Redesign of a three-helix minibinder against bacterial ATP synthase subunit delta

The surface covered by the binder lies on subunit delta of the bacterial ATP synthase, part of the stalk that holds the enzyme's catalytic head to its membrane sector. The structures and the binding outcomes described here were all computed by models; none was measured in an experiment.

Target sequence: MSQDTIVAKRYAKALFELAKEQNKIAQVEEELKFIVAVLKENSDLHKLIKHPGIGTVSKTALLKNIFESQLSEITFSTLLLLIDKGREELLESLVGYFVTIASEALGQAKAIVYTPVVLQQAELDHIAATFSQLVGKQIRVETAIDTSLLGGIKVRIGDRLYDGSLSGKLDRLQKSLNSTQAL

Starting binder sequence: MKLEEAIKKADKWMEENGYSPENPEKYIELGAIYLKAYLILGDKKLLKKAKEIFKKAFEELEKNQ

Structure prediction before any mutation:
Amino acid sequence: MSQDTIVAKRYAKALFELAKEQNKIAQVEEELKFIVAVLKENSDLHKLIKHPGIGTVSKTALLKNIFESQLSEITFSTLLLLIDKGREELLESLVGYFVTIASEALGQAKAIVYTPVVLQQAELDHIAATFSQLVGKQIRVETAIDTSLLGGIKVRIGDRLYDGSLSGKLDRLQKSLNSTQAL
Amino acid sequence: MKLEEAIKKADKWMEENGYSPENPEKYIELGAIYLKAYLILGDKKLLKKAKEIFKKAFEELEKNQ
Repeated sequence: MSQDTIVAKRYAKALFELAKEQNKIAQVEEELKFIVAVLKENSDLHKLIKHPGIGTVSKTALLKNIFESQLSEITFSTLLLLIDKGREELLESLVGYFVTIASEALGQAKAIVYTPVVLQQAELDHIAATFSQLVGKQIRVETAIDTSLLGGIKVRIGDRLYDGSLSGKLDRLQKSLNSTQAL
Repeated sequence: MKLEEAIKKADKWMEENGYSPENPEKYIELGAIYLKAYLILGDKKLLKKAKEIFKKAFEELEKNQ
């Protein structure tokens, strides 16, 4: 793990703990994404913020003029701290790590559902609820079509694959729901 | 200072002085005013002004590197 990666994780963790303490995790995540979006839309501004020919006082004034009224105090102070430490290039990494930390703290896991056919949203919601109970976390479902599956489904969550071991539970739950839909 | 007053002052300064490369930090400040105004008001003319100023300021700094 690079030194820049270690430093970006430390900033993200510190900001996350402050956001958690203030019950502002979602707000801070939105604010971080806003900063990145503004800089991506304004590439010359981004280059100016990183330019060694502009002193810290001038970079701070620039960021205050653009962002201070749009951000919570803890988000804005973190941005200024990056400038003060000459670590403004770590901003995007910091945002990425913050999102990861926040998702883990909220107990969210991504599930990839492999099916031979397209599923309806109600079926996806049922799968999400079933696996949320199984793994003890909120589940965000993504789908992938796999035509080699002969009437079954596979669910991958992280490094675990749920295939065959859950067929009975899924079949019984699916039959219960489908009997109310009639076909 | 009210946002509209800041825009008017920035417009007046640019009208009187133009894109003069001799003080890139002043132009960076004006660009920030226009960008902030764009973020609040959504007027794409303000974004265009901000982008032009940031481009010019960056080019001037690179000439002095």

The covered patch was built mainly from target helices, with Asn42, His51 and Ile54 contributed by loops. Its greasy part comprised Phe34, Val38, Leu45, Leu48, Ile54, Leu62 and Ile66, and around it stood polar or charged residues such as Glu41, Asp44, Ser58 and Asn65. The 65-residue binder met this patch with its second and third helices. From helix 2, Ile28, Ala32, Leu35 and Leu39 packed against the greasy residues while Glu25 hydrogen-bonded to Ser58. From helix 3 came Phe54, Ala57, Phe58 and Leu61, flanked by Lys51, Lys55 and Glu62.

The first design carried the mutations K36E and K55M. On the binder, Lys36 had only brushed the target's Asn65, Ile66 and Ser69, and Lys55 had packed against Asp44. With K36E and K55M, the predicted affinity of the binder for the target fell sharply, and the starting design was kept. Glu36 gained a hydrogen bond to Ser69, and Met55 stayed against Asp44. One possible reason is that methionine offers Asp44 no opposite charge.

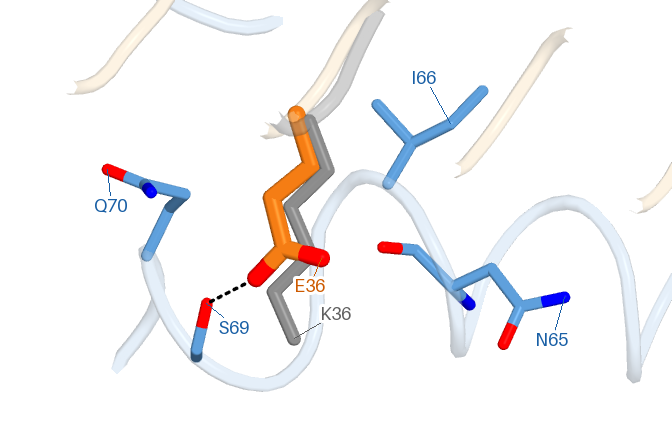
Close-up of K36E, with the old side chain in gray, the new one in orange and the target's Asn65, Ile66, Ser69 and Gln70 in blue. Each close-up shows one of several predicted models, with close polar atoms joined by dashes; the text goes by what most predictions agree on, which may be fewer bonds.

The next design combined F54I and F58W in helix 3. Phe54 had packed on the target's Asp44, Leu45 and Leu48, and Phe58 on Lys47, Leu48 and His51. Probably, F54I and F58W left the binder binding the target far less tightly, according to the model, and neither was kept. No reliable placement of the binder emerged, so new contacts cannot be described. Both mutations changed the size of a buried side chain, which may have spoiled the fit.

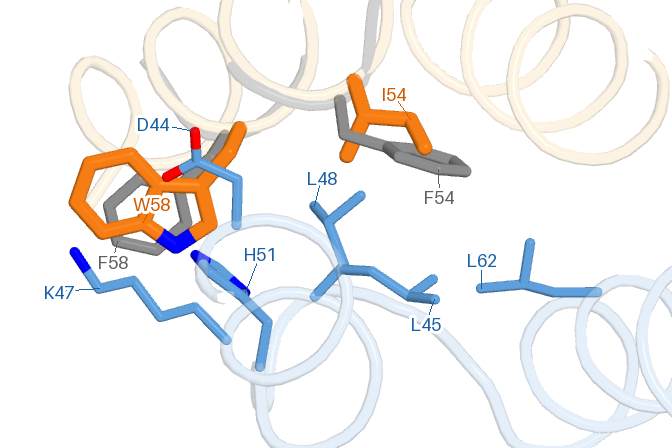
Close-up of F54I and F58W beside the target's Asp44, Leu45, Lys47, Leu48, His51 and Leu62.

Four mutations followed together: I28M, K36R, F58Y and L61V. Ile28 had packed on Leu48, Ile54 and Leu62, Leu61 on His51 and Ile54, and Phe58 and Lys36 as already described. For this combination the modelled verdict for binding was improvement, and all four mutations were carried forward. Met28, Tyr58 and Val61 kept their predecessors' contacts, Arg36 hydrogen-bonded to the backbone of Asn65, and Phe54 now also reached Leu62. Arginine has more hydrogen-bonding groups than lysine, which may have helped, though the four contributions were not separated.

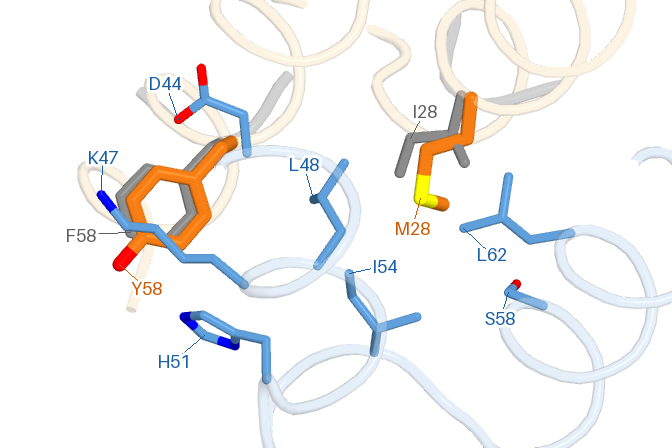
Close-up of I28M and F58Y beside the target's Asp44, Lys47, Leu48, His51, Ile54, Ser58 and Leu62.

On this new best design, K51E, Y58F, V61L and E62K were introduced. The Lys51 side chain had hydrogen-bonded to the backbone of Glu41 and packed on that residue, and Glu62 had hydrogen-bonded to His51. It was binding to the target that was assessed, and the variant was predicted to bind much less strongly than the best design so far, which stood. Phe58 and Leu61 kept the earlier contacts, but Glu51 only grazed Glu41 and Asn42, Lys62 held nothing steadily, and Gln65 lost His51. Repulsion between Glu51 and the target's Glu41 is a likely contributor.

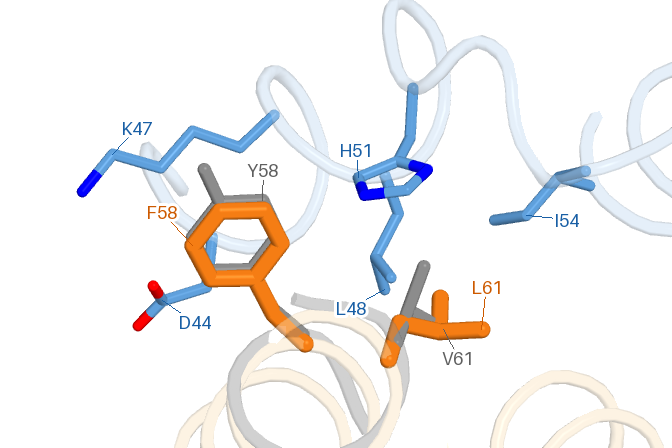
Close-up of Y58F and V61L beside the target's Asp44, Lys47, Leu48, His51 and Ile54.

Another design joined L35W, L39V, F54I and K55P. Leu35 had packed on Asn42 and Ile66, Leu39 on Phe34 and Val38, Phe54 on Asp44 and three leucines, and Lys55 on Asp44. Following these mutations, the binder was predicted to bind the target far more weakly, and they were dropped. The model gave no trustworthy arrangement of the interface. Proline at position 55 probably disturbed helix 3, since it fits poorly inside a helix.

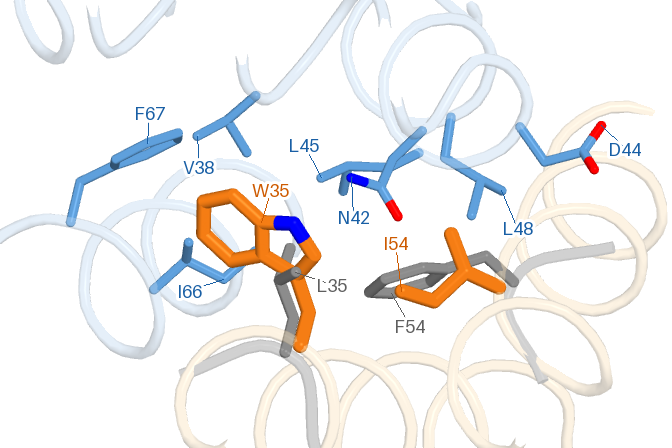
Close-up of L35W and F54I, the variant laid onto the earlier design's pose, with the target's Val38, Asn42, Asp44, Leu45, Leu48, Ile66 and Phe67.

M28G and Y58F were then paired. Met28 had filled the space between Leu48, Ile54 and Leu62, and Tyr58 had lain on Lys47, Leu48 and His51. With M28G and Y58F, the predicted affinity of the binder for the target fell clearly, and the best design so far was retained. Phe58 kept all three contacts, whereas Gly28 had only a faint touch on Leu62, and Phe54 lost Leu62. Ala32 gained Asn65. Glycine has no side chain with which to cover the greasy residues, which probably mattered.

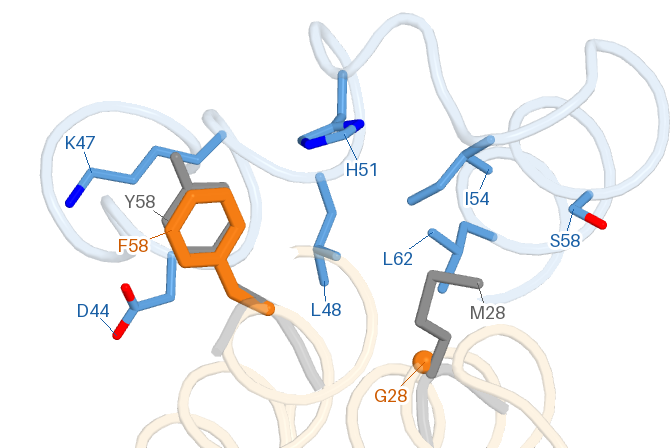
Close-up of M28G and Y58F beside the target's Asp44, Lys47, Leu48, His51, Ile54, Ser58 and Leu62.

The following design held A32S, I40M, L47D and Q65Y. Ala32 had packed on Ile66 and Gln65 on His51; Ile40 had lightly met Gln70, and Leu47 had done the same with Glu41 and Asn42. Probably, these mutations left the binder binding the target about as tightly, by the model's estimate, and they were not carried forward. Ser32 added a hydrogen bond to Asn65, and Tyr65 spread onto Pro52 and Gly53, but Lys51 no longer packed on Glu41. These gains and losses may have offset one another.

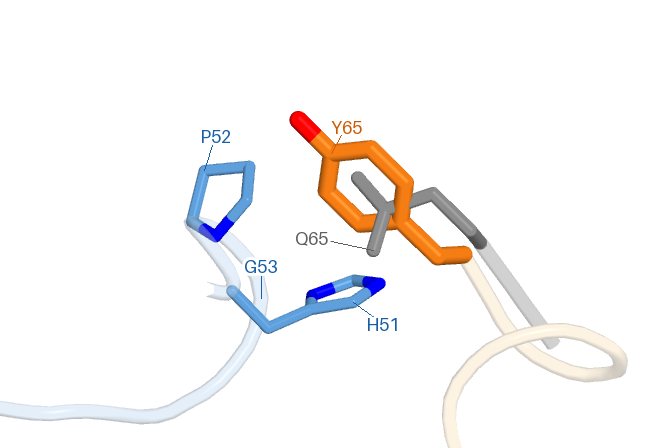
Close-up of Q65Y beside the target's His51, Pro52 and Gly53.

K9I, M28G, R36I and Y58F came next. Lys9, in helix 1, had no steady contact with the target; Met28, Arg36 and Tyr58 held the contacts given above. With all four introduced, the predicted verdict for binding was severe impairment, and none was kept. The interface could not be modelled with confidence. The loss of side-chain bulk at position 28 and of hydrogen-bonding ability at position 36 offers a plausible explanation.

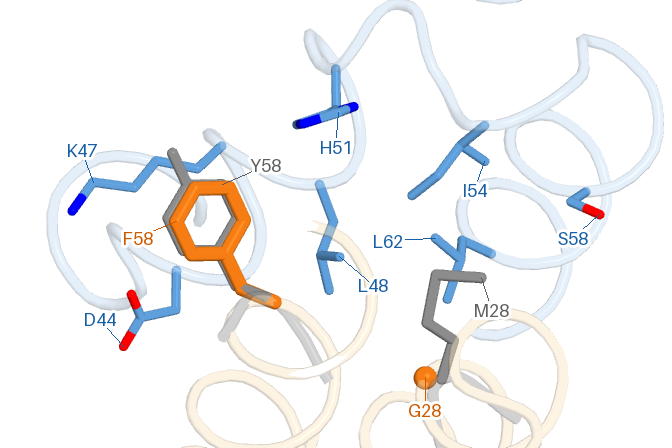
Close-up of M28G and Y58F beside the target's Asp44, Lys47, Leu48, His51, Ile54, Ser58 and Leu62.

A32H and Q65R were tested as a pair, replacing the alanine on Ile66 and the glutamine on His51. Binding to the target was again what was assessed, and the variant was predicted to bind much less strongly than the best design so far, which remained in place. His32 touched both Asn65 and Ile66, and Arg65 touched His51 and Pro52. Leu47 gained Glu41, but Leu35 lost Asn42 and Phe54 lost Leu62. Histidine is much larger than alanine and may have crowded its surroundings.

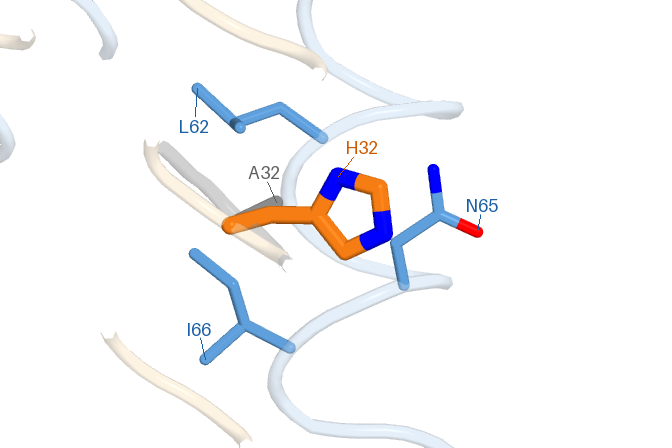
Close-up of A32H beside the target's Leu62, Asn65 and Ile66.

R36I and Y58F were then combined without other changes. Arg36 had hydrogen-bonded through its side chain to the backbone of Asn65, and Tyr58 had packed on Lys47, Leu48 and His51. Following R36I and Y58F, this binder was predicted to bind the target more weakly, by a clear margin, and it was set aside. Phe58 preserved its contacts, while Ile36 packed on Gln70 instead. Isoleucine's side chain cannot form a hydrogen bond, a probable reason for the loss.

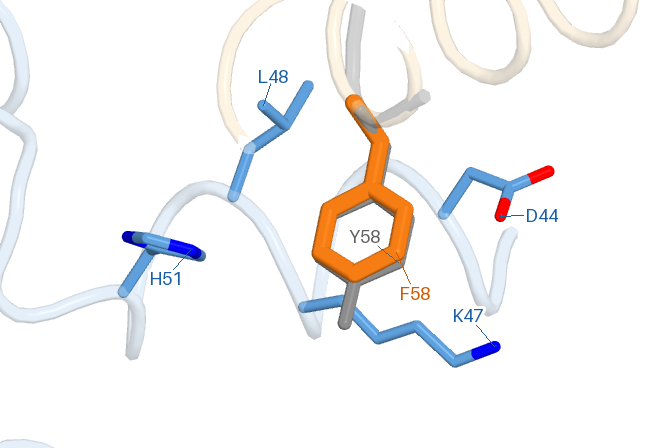
Close-up of Y58F beside the target's Asp44, Lys47, Leu48 and His51.

F54Y and Q65E formed the next design. Phe54 had packed on Asp44, Leu45, Leu48 and Leu62, and Gln65 on His51. With F54Y and Q65E, the expected affinity of the binder for the target fell clearly, and neither mutation was retained. Both new residues kept the old contacts, but Lys55 lost Asp44. Tyrosine's added hydroxyl may sit poorly among the leucines, although Q65E could also have contributed.

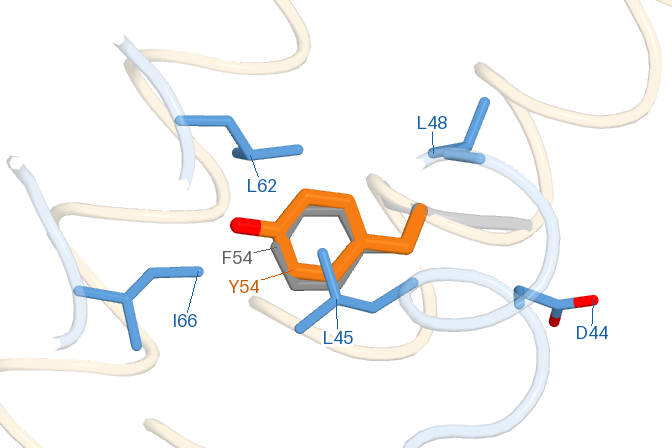
Close-up of F54Y beside the target's Asp44, Leu45, Leu48, Leu62 and Ile66.

A further design brought in E29K, F54N, A57D and E62D. Glu29 had barely met Asn65, Ala57 had packed on Leu48, Glu62 had hydrogen-bonded to His51, and Phe54 had sat among the leucines. Probably, this set left the binder binding the target far less tightly, as modelled, and the best design so far was unchanged. No dependable contacts could be assigned. Asn54 and Asp57 would place polar or charged groups against greasy residues, a likely penalty.

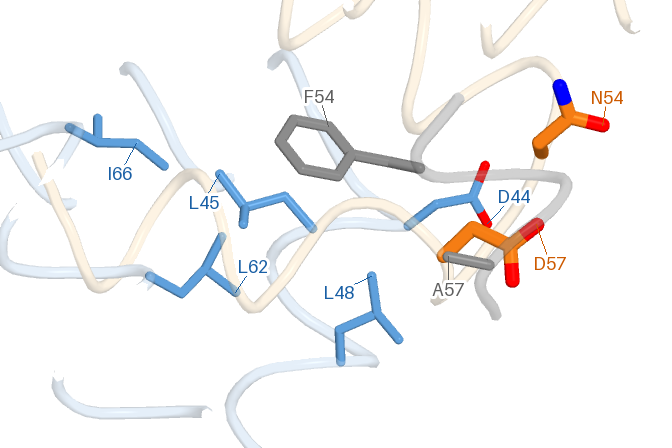
Close-up of F54N and A57D, the variant laid onto the earlier design's pose, with the target's Asp44, Leu45, Leu48, Leu62 and Ile66.

M28G and R36I were next joined, altering the packing on Leu48, Ile54 and Leu62 and the hydrogen bond to the backbone of Asn65. For this pair the predicted verdict for binding was strong impairment, and both were discarded. The model did not settle on a convincing interface. Losing a greasy side chain and a hydrogen-bonding one together may explain the result.

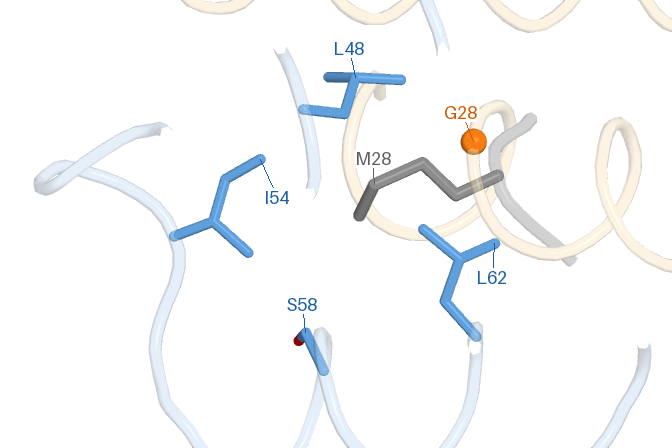
Close-up of M28G, the variant laid onto the earlier design's pose, with the target's Leu48, Ile54, Ser58 and Leu62.

The design after that contained A32M, L39F, L47F and E62R. Ala32 had packed on Ile66, Leu39 on Phe34 and Val38, and Glu62 had hydrogen-bonded to His51; Leu47 had been marginal. Assessed for binding to the target, the variant was predicted to bind much less strongly than the best design so far, which was kept. Its contacts remained unresolved. Every new side chain was larger than the old one, so crowding is a reasonable suspicion.

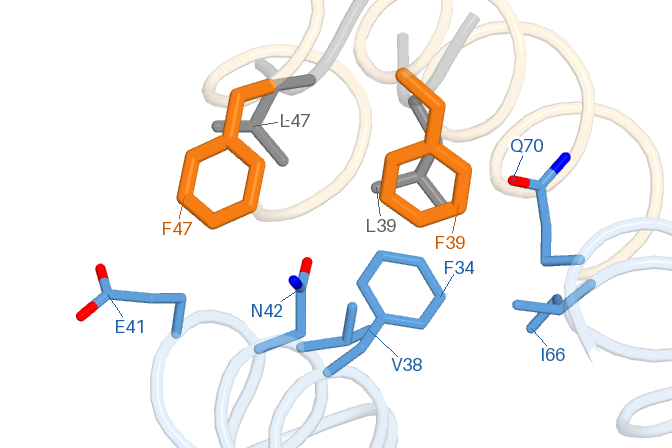
Close-up of L39F and L47F beside the target's Phe34, Val38, Glu41, Asn42, Ile66 and Gln70.

F54T, A57I, Y58Q and V61Q then changed four helix 3 positions at once. Phe54, Ala57 and Tyr58 had shared Leu48, and Val61 had packed on His51 and Ile54. Following these mutations, this binder was predicted to bind the target far more weakly, and none was adopted. Again no confident set of contacts resulted. The aromatic rings at positions 54 and 58 had given way to smaller or more polar side chains, which probably suited the greasy residues less well.

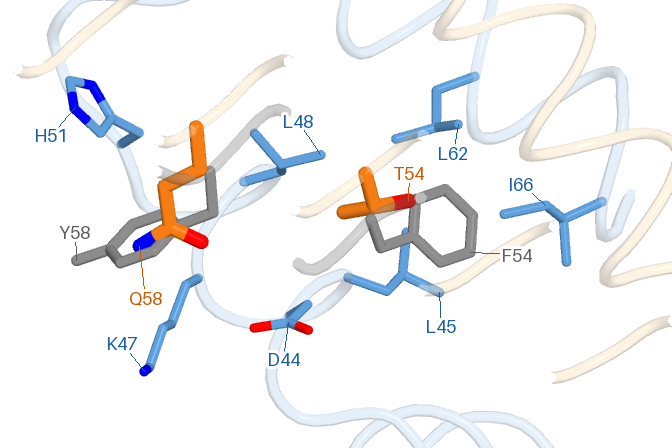
Close-up of F54T and Y58Q beside the target's Asp44, Leu45, Lys47, Leu48, His51, Leu62 and Ile66.

M28P, K51Y, F54Y and E62D were also combined. They replaced the methionine on Leu48, Ile54 and Leu62, the lysine at Glu41, the phenylalanine among the leucines and the glutamate bonded to His51. With these mutations, the predicted affinity of the binder for the target fell greatly, and the earlier sequence was kept. The new interface was too uncertain to describe. Proline at position 28 probably disrupted helix 2.

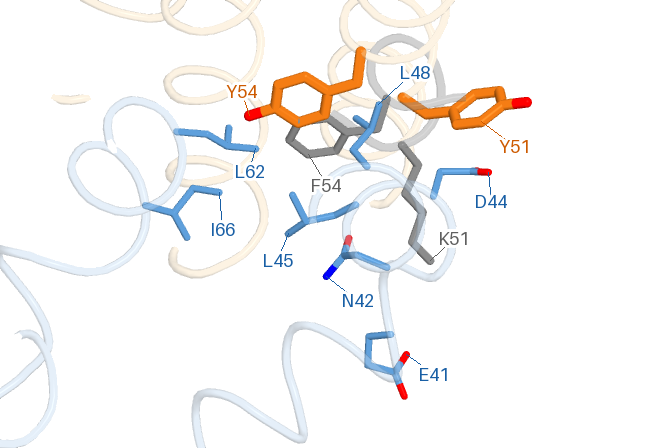
Close-up of K51Y and F54Y beside the target's Glu41, Asn42, Asp44, Leu45, Leu48, Leu62 and Ile66.

P21S and E52K lay away from the contacts: Pro21 in a binder loop and Glu52 in helix 3 had no steady target partner. Probably, P21S and E52K left the binder binding the target more tightly, in the model's estimate, and both were carried forward. Ser21 and Lys52 still made no steady contact, so the interface does not explain the gain.

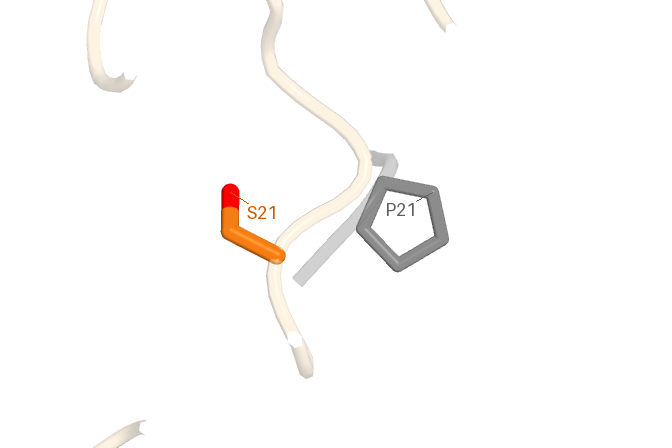
Close-up of P21S, with the old binder laid onto the new pose and no target residue close enough to be drawn.

I40S and Y58F were introduced into this updated design. Ile40 had only skimmed Gln70, and Tyr58 had packed on Lys47, Leu48 and His51. For this pair the predicted verdict for binding was essentially no change, and the mutations were not carried forward. Ser40 had no steady contact, while Phe58 kept all three of Tyr58's. The retained aromatic ring may account for the tolerance at position 58.

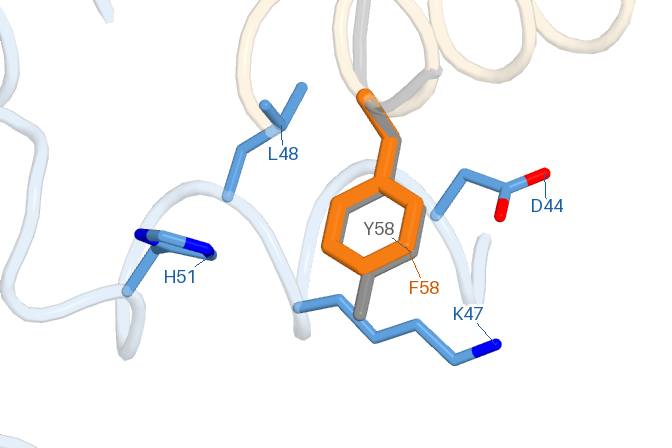
Close-up of Y58F beside the target's Asp44, Lys47, Leu48 and His51.

The best design overall was therefore the one that added P21S and E52K to I28M, K36R, F58Y and L61V. It was predicted to bind far more strongly than the starting design. In its modelled interface, Arg36 hydrogen-bonded to Asn65, including its backbone, and Met28 packed on Leu48, Ile54, Ser58 and Leu62.

Sequence of the best design: MKLEEAIKKADKWMEENGYSSENPEKYMELGAIYLRAYLILGDKKLLKKAKKIFKKAYEEVEKNQ

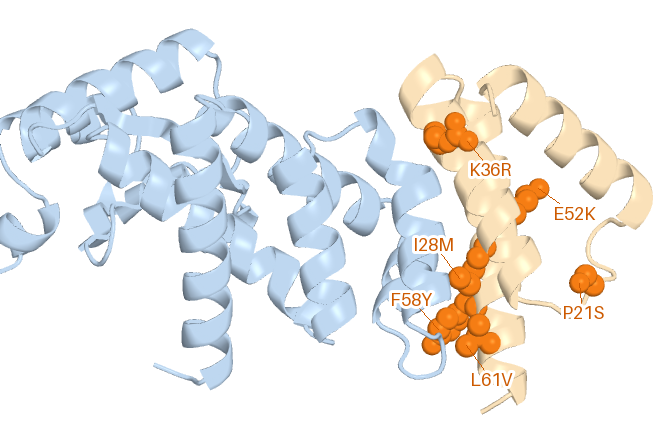
The whole final complex, with the target in pale blue, the binder in pale orange and the side chains that differ from the start as orange spheres.

Taken together, the predictions favored a binder that covers this target's greasy patch with two well-formed helices. Position 28 called for a sizeable greasy side chain, such as methionine, against Leu48, Ile54 and Leu62; every design with glycine or proline there was predicted to be weaker. Position 54 favored phenylalanine, since all its replacements, even tyrosine, appeared in weaker designs, though always with other mutations. Position 58 wanted an aromatic ring, and phenylalanine and tyrosine seemed nearly interchangeable. Position 32 appeared to need a small residue: serine was tolerated, whereas histidine and methionine came in much weaker combinations. Position 36 favored arginine, which can hydrogen-bond at Asn65.

At the rim, Lys51 and Lys55 suited the neighborhood of Glu41 and Asp44, and Glu62 suited His51, but changes there were never isolated. The same doubt covers Leu35, Leu39, Ala57 and Val61, where the existing greasy residues remain the safer choice. Positions 40 and 47 mattered less, although phenylalanine at 47 appeared in a much weaker design. The predictions advise against proline within the contacting helices, polar groups facing the leucines, and negative charge beside Glu41. The gain with P21S and E52K is a reminder that residues outside the interface can also matter, for reasons the contacts do not reveal.